The target is an ASCH domain-containing protein.

Target sequence: MTMKYSVPTLVVNIKQQFFAAILAQPRRKFIEYRDLTDYWETRLAKVGKPPFNLRLLNGMTPPVPEATVRVTKVVRKKRSKTIELHLGKVLNVKHWDRKKECPKR

Starting nanobody binder, numbered sequentially along the chain: QVQLQESGGGLVQAGGSLRLSCAKSGRTDRVLAVGWFRQAPGKEREFVAAIDWYDDITNYADSVKGRFTILRDKGMNTAYLQMNSLEPEDTAVYYCAAQWFDSLLGEVVLFWGQGTQVTVSS

Here is the predicted structure of the unmutated complex.
């Protein structure tokens, strides 16, 4: 059974400091980085061209803080061997206190 | 699904070192991260360390930072926990866990190994 009308979603782990920065107010981190590798190229091919969603998981300890953010552009930087995921709006936040910038337990 | 097989536990003197291994098999292409948890007698299971399977994103519990290192070998489908400067307080059953993404349900699920005993004597 397939999901109805879903925007493709890329699910990744992220360190707490970067998770917090992506969700910060008033100034947010707007670019997330991954290594330019065959693995990430394969992952990106499965979700297709932007826009798609990026579902960020902060750690493995339940209840795991998570956020979903729109990806608006993907840029590949050959010299630095990095992929830039350019971020749009924050669509969903779970198990995270945005004011205190820490997990909600 | 994914299966995890742990090894490398044992008895070691305080100050010593051990390396734990966790081999994964099955639908391993869905594994996002691998981590280690531990449970001492009478205590709740606690997080130790985790590594994103394809990037060098690692996380450690404060109690093990600087002493423990999580590593993985993608070719062997195996994660390792190098434990140095072991203390009696590190005595526990150590469990490997795989963070697995079920794309059909849109859910993240943990799969657990059987556990391996680590005993640190004074």

All structures and binding outcomes here are computed predictions, not experimental measurements.

## Step 1: L32R

Binder L32, in CDR1, rests against target V11. Is the L32R variant predicted to bind worse than the starting design?

Yes, worse, so the start remains the running best. No reliable binding pose emerges. A long, charged side chain probably suits the nonpolar valine poorly.

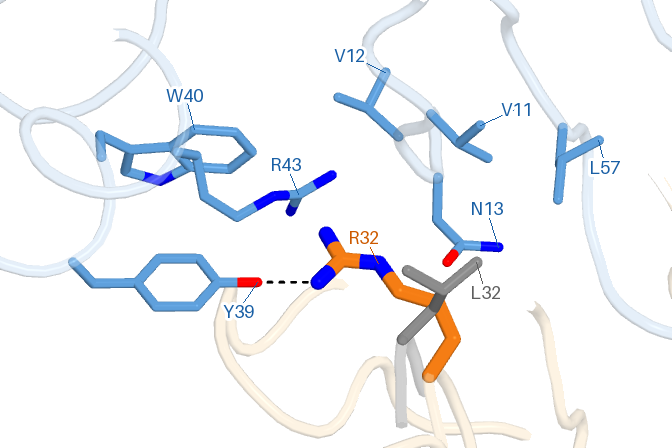
L32R, with the old side chain gray, the new one orange, and target residues including V11, N13 and R43 blue. Throughout, dashed lines are the polar contacts of just the one model drawn; the discussion ignores those that don't recur across predictions.

## Step 2: L32V, G35H, T58P

Binder L32 meets target V11, while G35 and T58 only graze target M60 and K15, respectively. What affinity change is expected from L32V, G35H and T58P together?

A decrease, and the binder's placement becomes uncertain. Histidine may crowd the space glycine leaves, or proline may strain CDR2, but their effects cannot be separated.

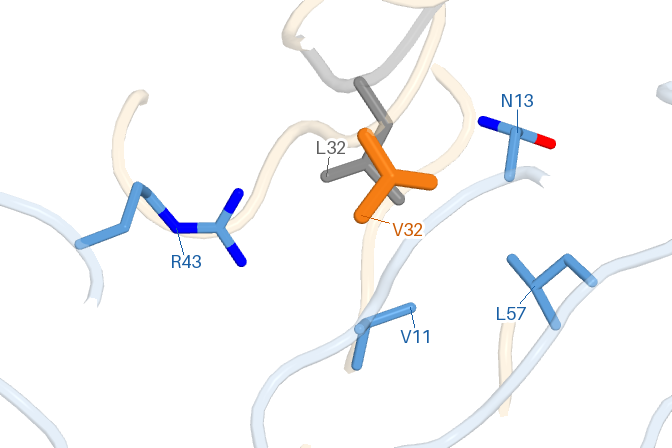
L32V beside target V11, N13, R43 and L57.

## Step 3: A33Y, V34I, Q99S

Binder A33 and Q99 lie against target M60, which binder V34 brushes. Q99, in CDR3, also hydrogen-bonds to target N13 and the G59 backbone. Does predicted binding survive A33Y, V34I and Q99S intact?

No, it weakens, leaving no dependable pose. Tyrosine may be too large beside the methionine, and serine too short to reach glutamine's partners.

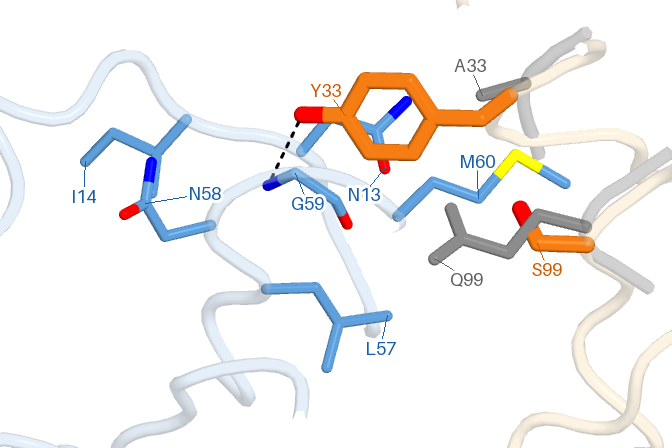
A33Y and Q99S near target N13, G59 and M60.

## Step 4: A98H

Binder A98, at the base of CDR3, makes only glancing contact with target M60. Is A98H expected to damage binding?

It is; modelled binding suffers, and the new contacts are unresolved. With little direct contact to lose, the cost may come from fitting a ring into the loop's base.

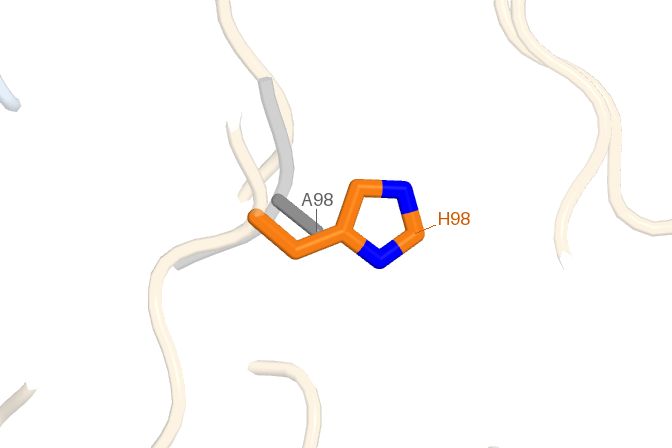
A98H, with no target residue close enough to draw.

## Step 5: A33Y, A50V, D52Y

Binder A33 and A50 both touch target M60, and binder D52 lies against target N13. Do A33Y, A50V and D52Y raise predicted binding?

They don't; they lower it, and no convincing pose remains. All three add bulk, which suggests crowding around target M60 and N13 without identifying a culprit.

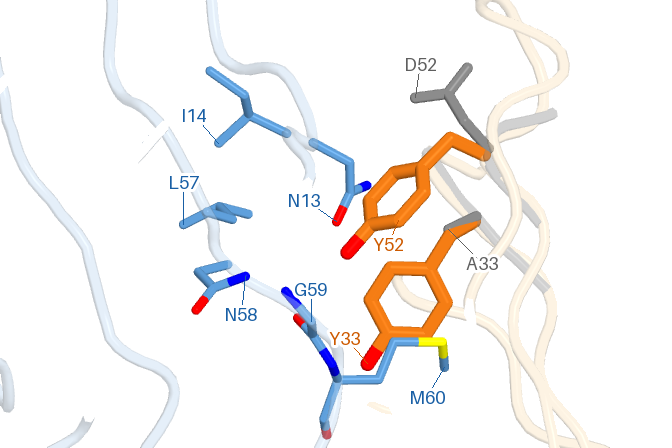
D52Y and A33Y, laid onto the earlier design's pose, near target N13 and M60.

## Step 6: L32I

Binder L32 makes a nonpolar contact with target V11. Is the L32I variant predicted to bind worse than the running best?

No, they are comparable, and leucine stays. Isoleucine touches target V11, V12 and N13, while binder Q99 gains contact with target L57 and binder L110 with target P62. Matching leucine's size and hydrophobicity probably preserves the fit, though the extra contacts bring no clear benefit.

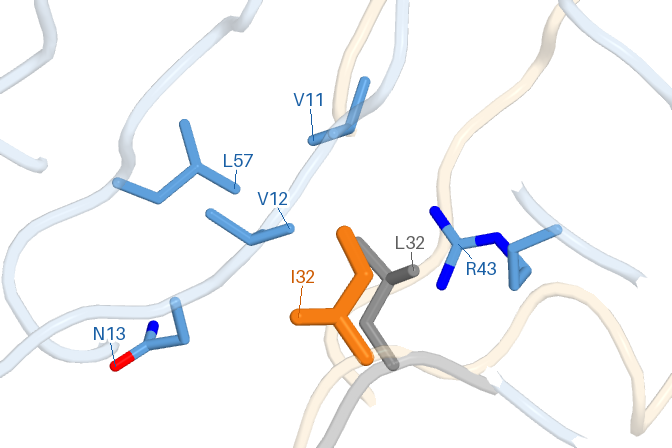
L32I beside target V11, V12 and N13.

## Step 7: Y54L

Binder Y54, in CDR2, leans on Y39 in a target helix. What is the expected affinity change for Y54L?

A decrease, with no well-defined pose. Leucine is hydrophobic, but its branched shape may fit this spot less well than a flat ring.

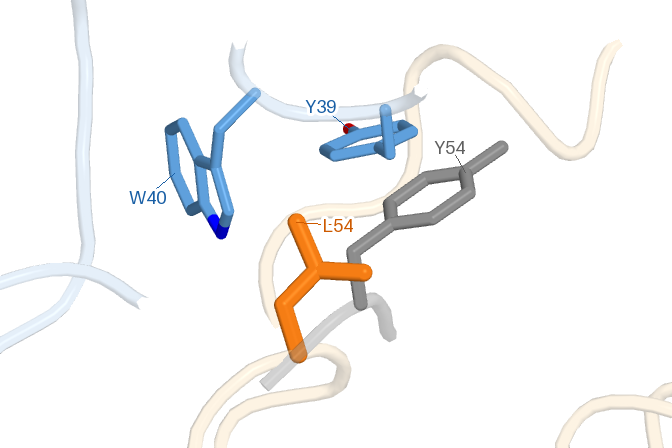
Y54L beside target Y39 and W40.

## Step 8: Q99A

Binder Q99 hydrogen-bonds to target N13 and the G59 backbone and touches M60. Does modelled binding survive Q99A intact?

No, it weakens, and the binder cannot be placed reliably. Alanine lacks both the reach and the amide of glutamine, so this lone substitution suggests that those interactions matter.

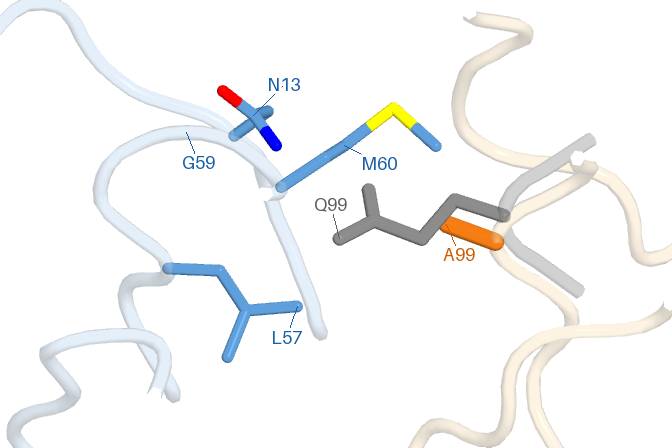
Q99A near target N13, L57, G59 and M60.

## Step 9: L104Y

Binder L104, in CDR3, has no consistent contact with the target. Does L104Y damage predicted binding?

It doesn't; the prediction is stable, and the running best is unchanged. Tyrosine finds no lasting partner either, which probably explains the tolerance.

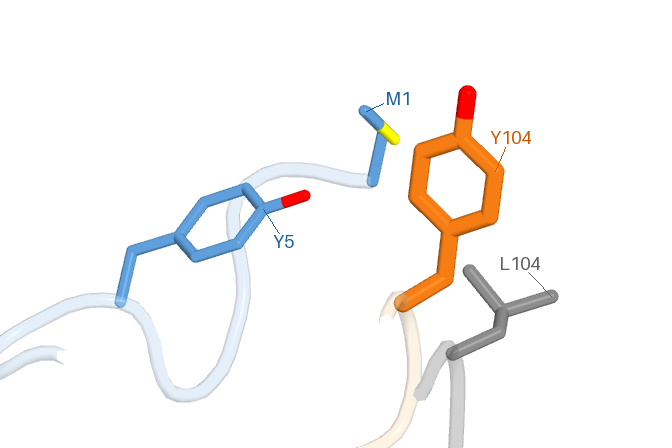
L104Y with target M1 and Y5.

## Step 10: A33Y, Q99S, G106R

Binder A33 touches target M60, binder Q99 engages target N13, G59 and M60, and the backbone of binder G106 hydrogen-bonds to target R55. Are A33Y, Q99S and G106R expected to raise binding?

No, they are predicted to lower it, with no trustworthy pose. Step 3 shares A33Y and Q99S, making that pair suspect, although an arginine near target R55 could add repulsion.

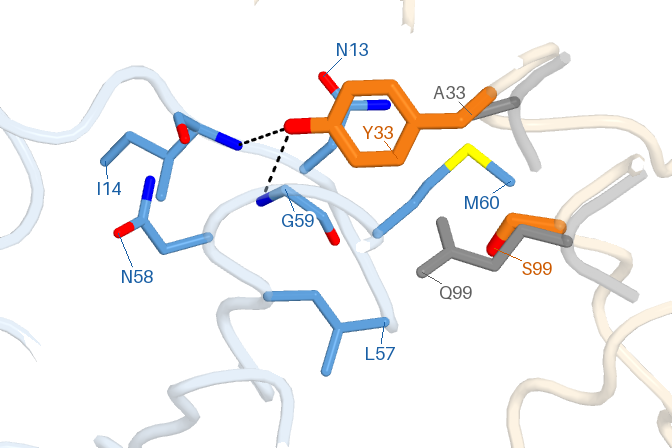
A33Y and Q99S beside target N13, L57 and M60.

## Step 11: D52S, Y54R, D55F

Binder D52 touches target N13, and binder Y54 touches target Y39. Binder D55 forms a salt bridge with target R34, contacts and hydrogen-bonds to W40, and sits near the like-charged D35. Is the D52S, Y54R, D55F variant predicted to bind worse than the running best?

Yes, worse, and its contacts are uncertain. Removing two acids while adding arginine may be unfavorable near the positive target R34.

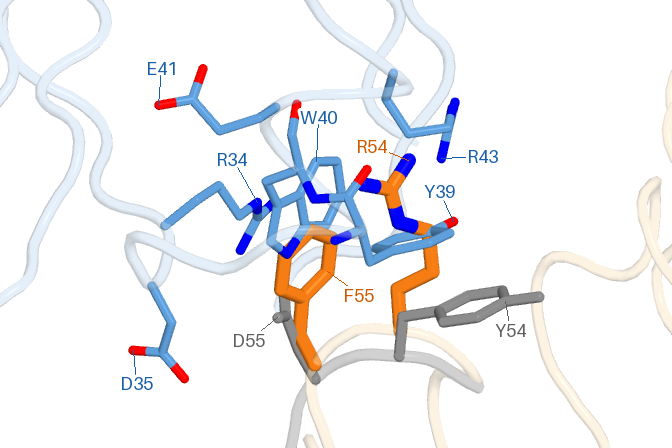
D55F and Y54R, laid onto the earlier design's pose, near target R34, D35, Y39 and W40.

## Step 12: Y54R

Binder Y54 sits against target Y39. What affinity change is expected from Y54R alone?

A decrease, again without a settled pose. Flexible, charged arginine seems a poor substitute for the ring, and may account for part of the loss in step 11.

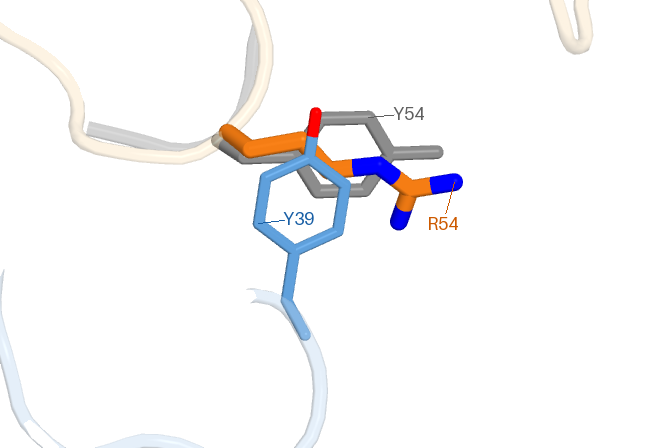
Y54R beside target Y39.

## Step 13: G106A

Binder G106 hydrogen-bonds through its backbone to target R55. Does predicted binding survive G106A intact?

Yes, intact, though glycine stays in the running best. The bond persists, and binder L110 gains contact with target P62. A backbone interaction can apparently accommodate the added methyl group.

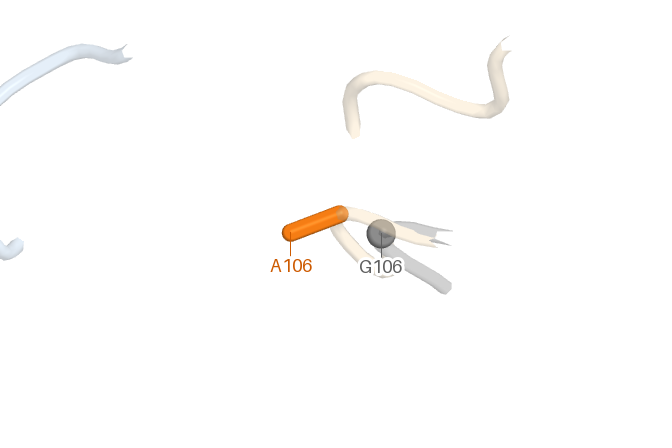
G106A, with no target residue near enough to show.

## Step 14: Y54F, A97S, A98S

Binder Y54 contacts target Y39, while binder A97 and A98 skim target M60. Are Y54F, A97S and A98S expected to damage binding?

They are; computed binding suffers, and no clear pose emerges. Phenylalanine keeps the ring, so the cause may be the missing hydroxyl or the polar serines at the base of CDR3.

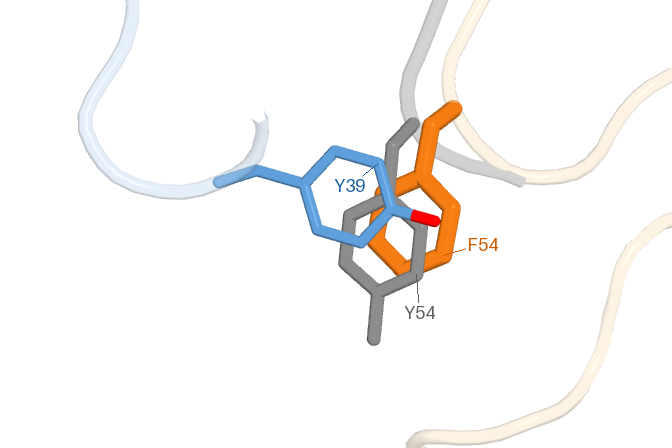
Y54F beside target Y39.

## Step 15: F101Y

Binder F101, in CDR3, rests on target V11. Does F101Y raise predicted binding?

It does, by a large margin, and the variant becomes the running best. Tyrosine keeps the V11 contact and also lies against target R43 and hydrogen-bonds to it. Elsewhere, binder D52 gains a hydrogen bond to target N13, and binder I57 reaches target I14. Binder D55 loses its interactions with target W40 but also its closeness to target D35.

The added hydroxyl probably lets one ring serve both a nonpolar and a polar neighbor, although the changes along CDR2 may contribute.

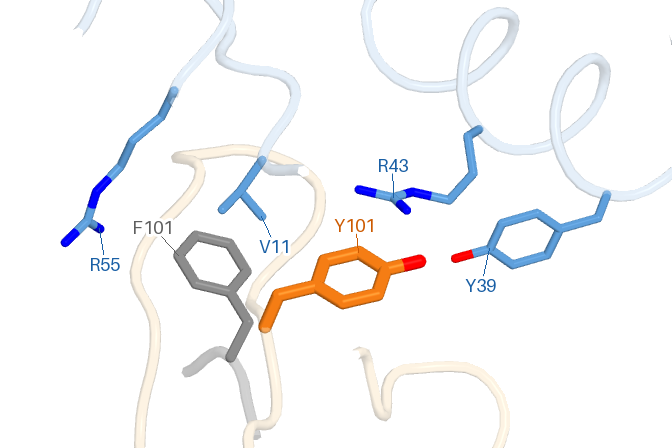
F101Y among target V11, Y39, R43 and R55.

## Step 16: Y54I, Y101F, V108P

Binder Y54 touches target Y39, binder Y101 engages target V11 and R43, and binder V108 now meets target V11 and L57. Is the Y54I, Y101F, V108P variant predicted to bind worse than the running best?

Yes, far worse, with no credible pose. Undoing step 15 probably explains much of this, and isoleucine at binder position 54 may share leucine's poor fit.

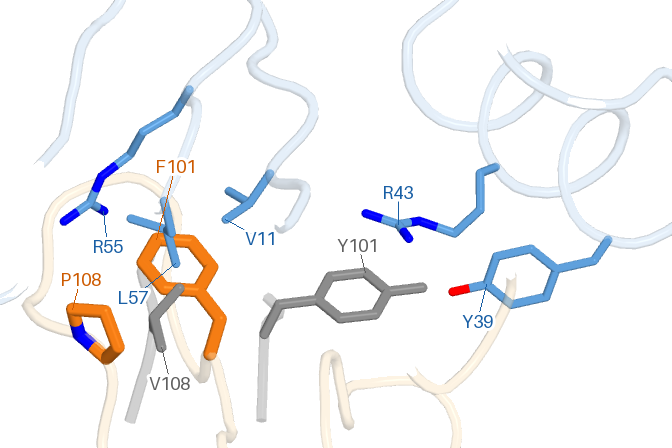
V108P and Y101F near target V11, R43 and L57.

## Step 17: D29N, L32P, V34P

Binder L32 contacts target V11, while D29 and V34 lightly touch target Y39 and M60, respectively. What affinity change is expected from D29N, L32P and V34P?

A large decrease, and the pose is unresolved. Proline restricts the backbone and removes its hydrogen-bond donor, so two close together may distort CDR1.

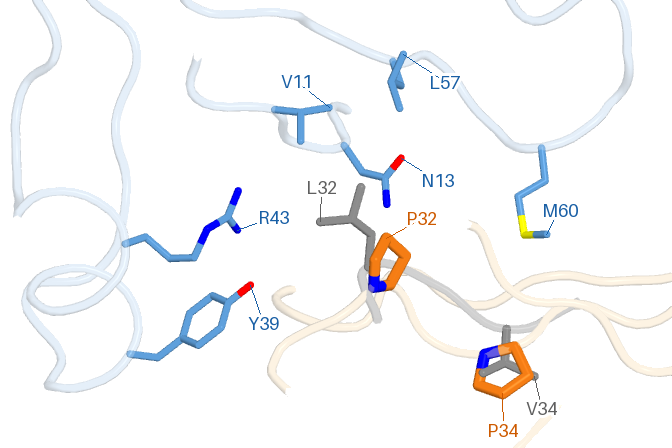
L32P and V34P, laid onto the earlier design's pose, near target V11, Y39 and M60.

## Step 18: R30G, Y54G, V108P

Binder R30 lies near the similarly positive target K46. Binder Y54 touches target Y39, and binder V108 touches target V11 and L57. Does predicted binding survive R30G, Y54G and V108P intact?

Yes, and it improves, so all three join Y101 in the running best. The pose shifts: binder G30 has no stable contact, G54 just brushes target D35, Y39 and W40, and binder P108 rests on target L57.

The backbone of binder V31 gains a hydrogen bond to target Y39, binder A33 meets target N13, and framework F37 regains target M60. In exchange, binder A50 leaves target M60, binder I57 leaves target I14, and binder D52 loses its hydrogen bond to target N13.

Removing the arginine plausibly relieves repulsion. Glycine at 54 may let the binder settle in a way that leucine and arginine could not. No substitution is isolated here, so none can take the credit.

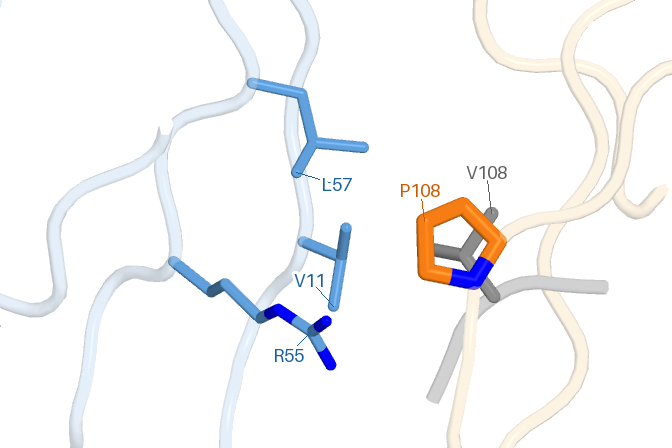
V108P beside target V11, R55 and L57.

## Step 19: D55E, A98K, P108L

Binder D55 now lies against target R34, the like-charged D35 and W40, hydrogen-bonding to W40 and the D35 backbone. Binder A98 grazes target M60, and binder P108 contacts target L57. Do D55E, A98K and P108L damage predicted binding?

They do, severely, and none is kept. Binder E55 retains aspartate's contacts, K98 finds no steady partner, and L108 touches target R55 and L57. Binder D52 trades a salt bridge with target R34 for packing and a hydrogen bond with target N13, and the binder's G54 backbone bonds to target W40. Binder A33 loses target N13, and binder T58 loses a backbone hydrogen bond to target K15.

These mixed changes do not clearly explain so large a drop. The lost salt bridge may matter, and lysine may fit the CDR3 base poorly, as histidine seems to.

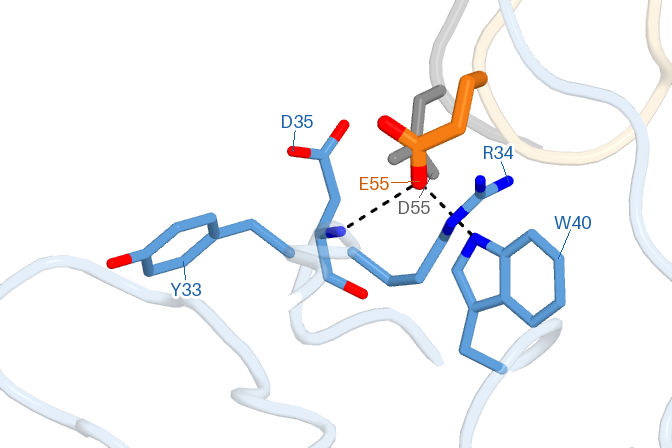
D55E among target Y33, R34, D35 and W40.

## What the predictions favor

The overall best design, from step 18, carries R30G, Y54G, F101Y and V108P and is predicted to bind far better than the start.

Final sequence: QVQLQESGGGLVQAGGSLRLSCAKSGRTDGVLAVGWFRQAPGKEREFVAAIDWGDDITNYADSVKGRFTILRDKGMNTAYLQMNSLEPEDTAVYYCAAQWYDSLLGEPVLFWGQGTQVTVSS

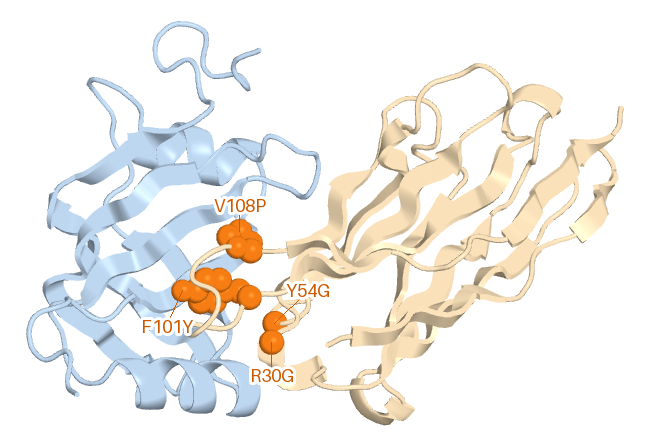
The final complex, with the target pale blue, the binder pale orange, and side chains that differ from the start as orange spheres.

The predictions favor nonpolar cover for target V11, L57 and M60. Binder leucine or isoleucine at 32 serves the first, valine or proline at 108 the second, and A33, F37 and L110 the third. Tyrosine at binder position 101 is the clearest single gain, although in the final pose it keeps its contact with target V11 without the R43 hydrogen bond.

Around this patch, they favor polar partners: binder Q99 for target N13 and the G59 backbone, and binder aspartates 52 and 55 for the region around target R34 and W40. Target R55 takes a salt bridge from binder E107 and a backbone bond from glycine or alanine at 106. Glycines at binder positions 30 and 54 are supported only in combination with P108.

On the binder, the predictions disfavor arginine at 32, leucine or arginine at 54, histidine at 98 and alanine at 99. Less directly, the combined substitutions argue against added bulk around target M60 and against prolines at binder positions 32 and 34.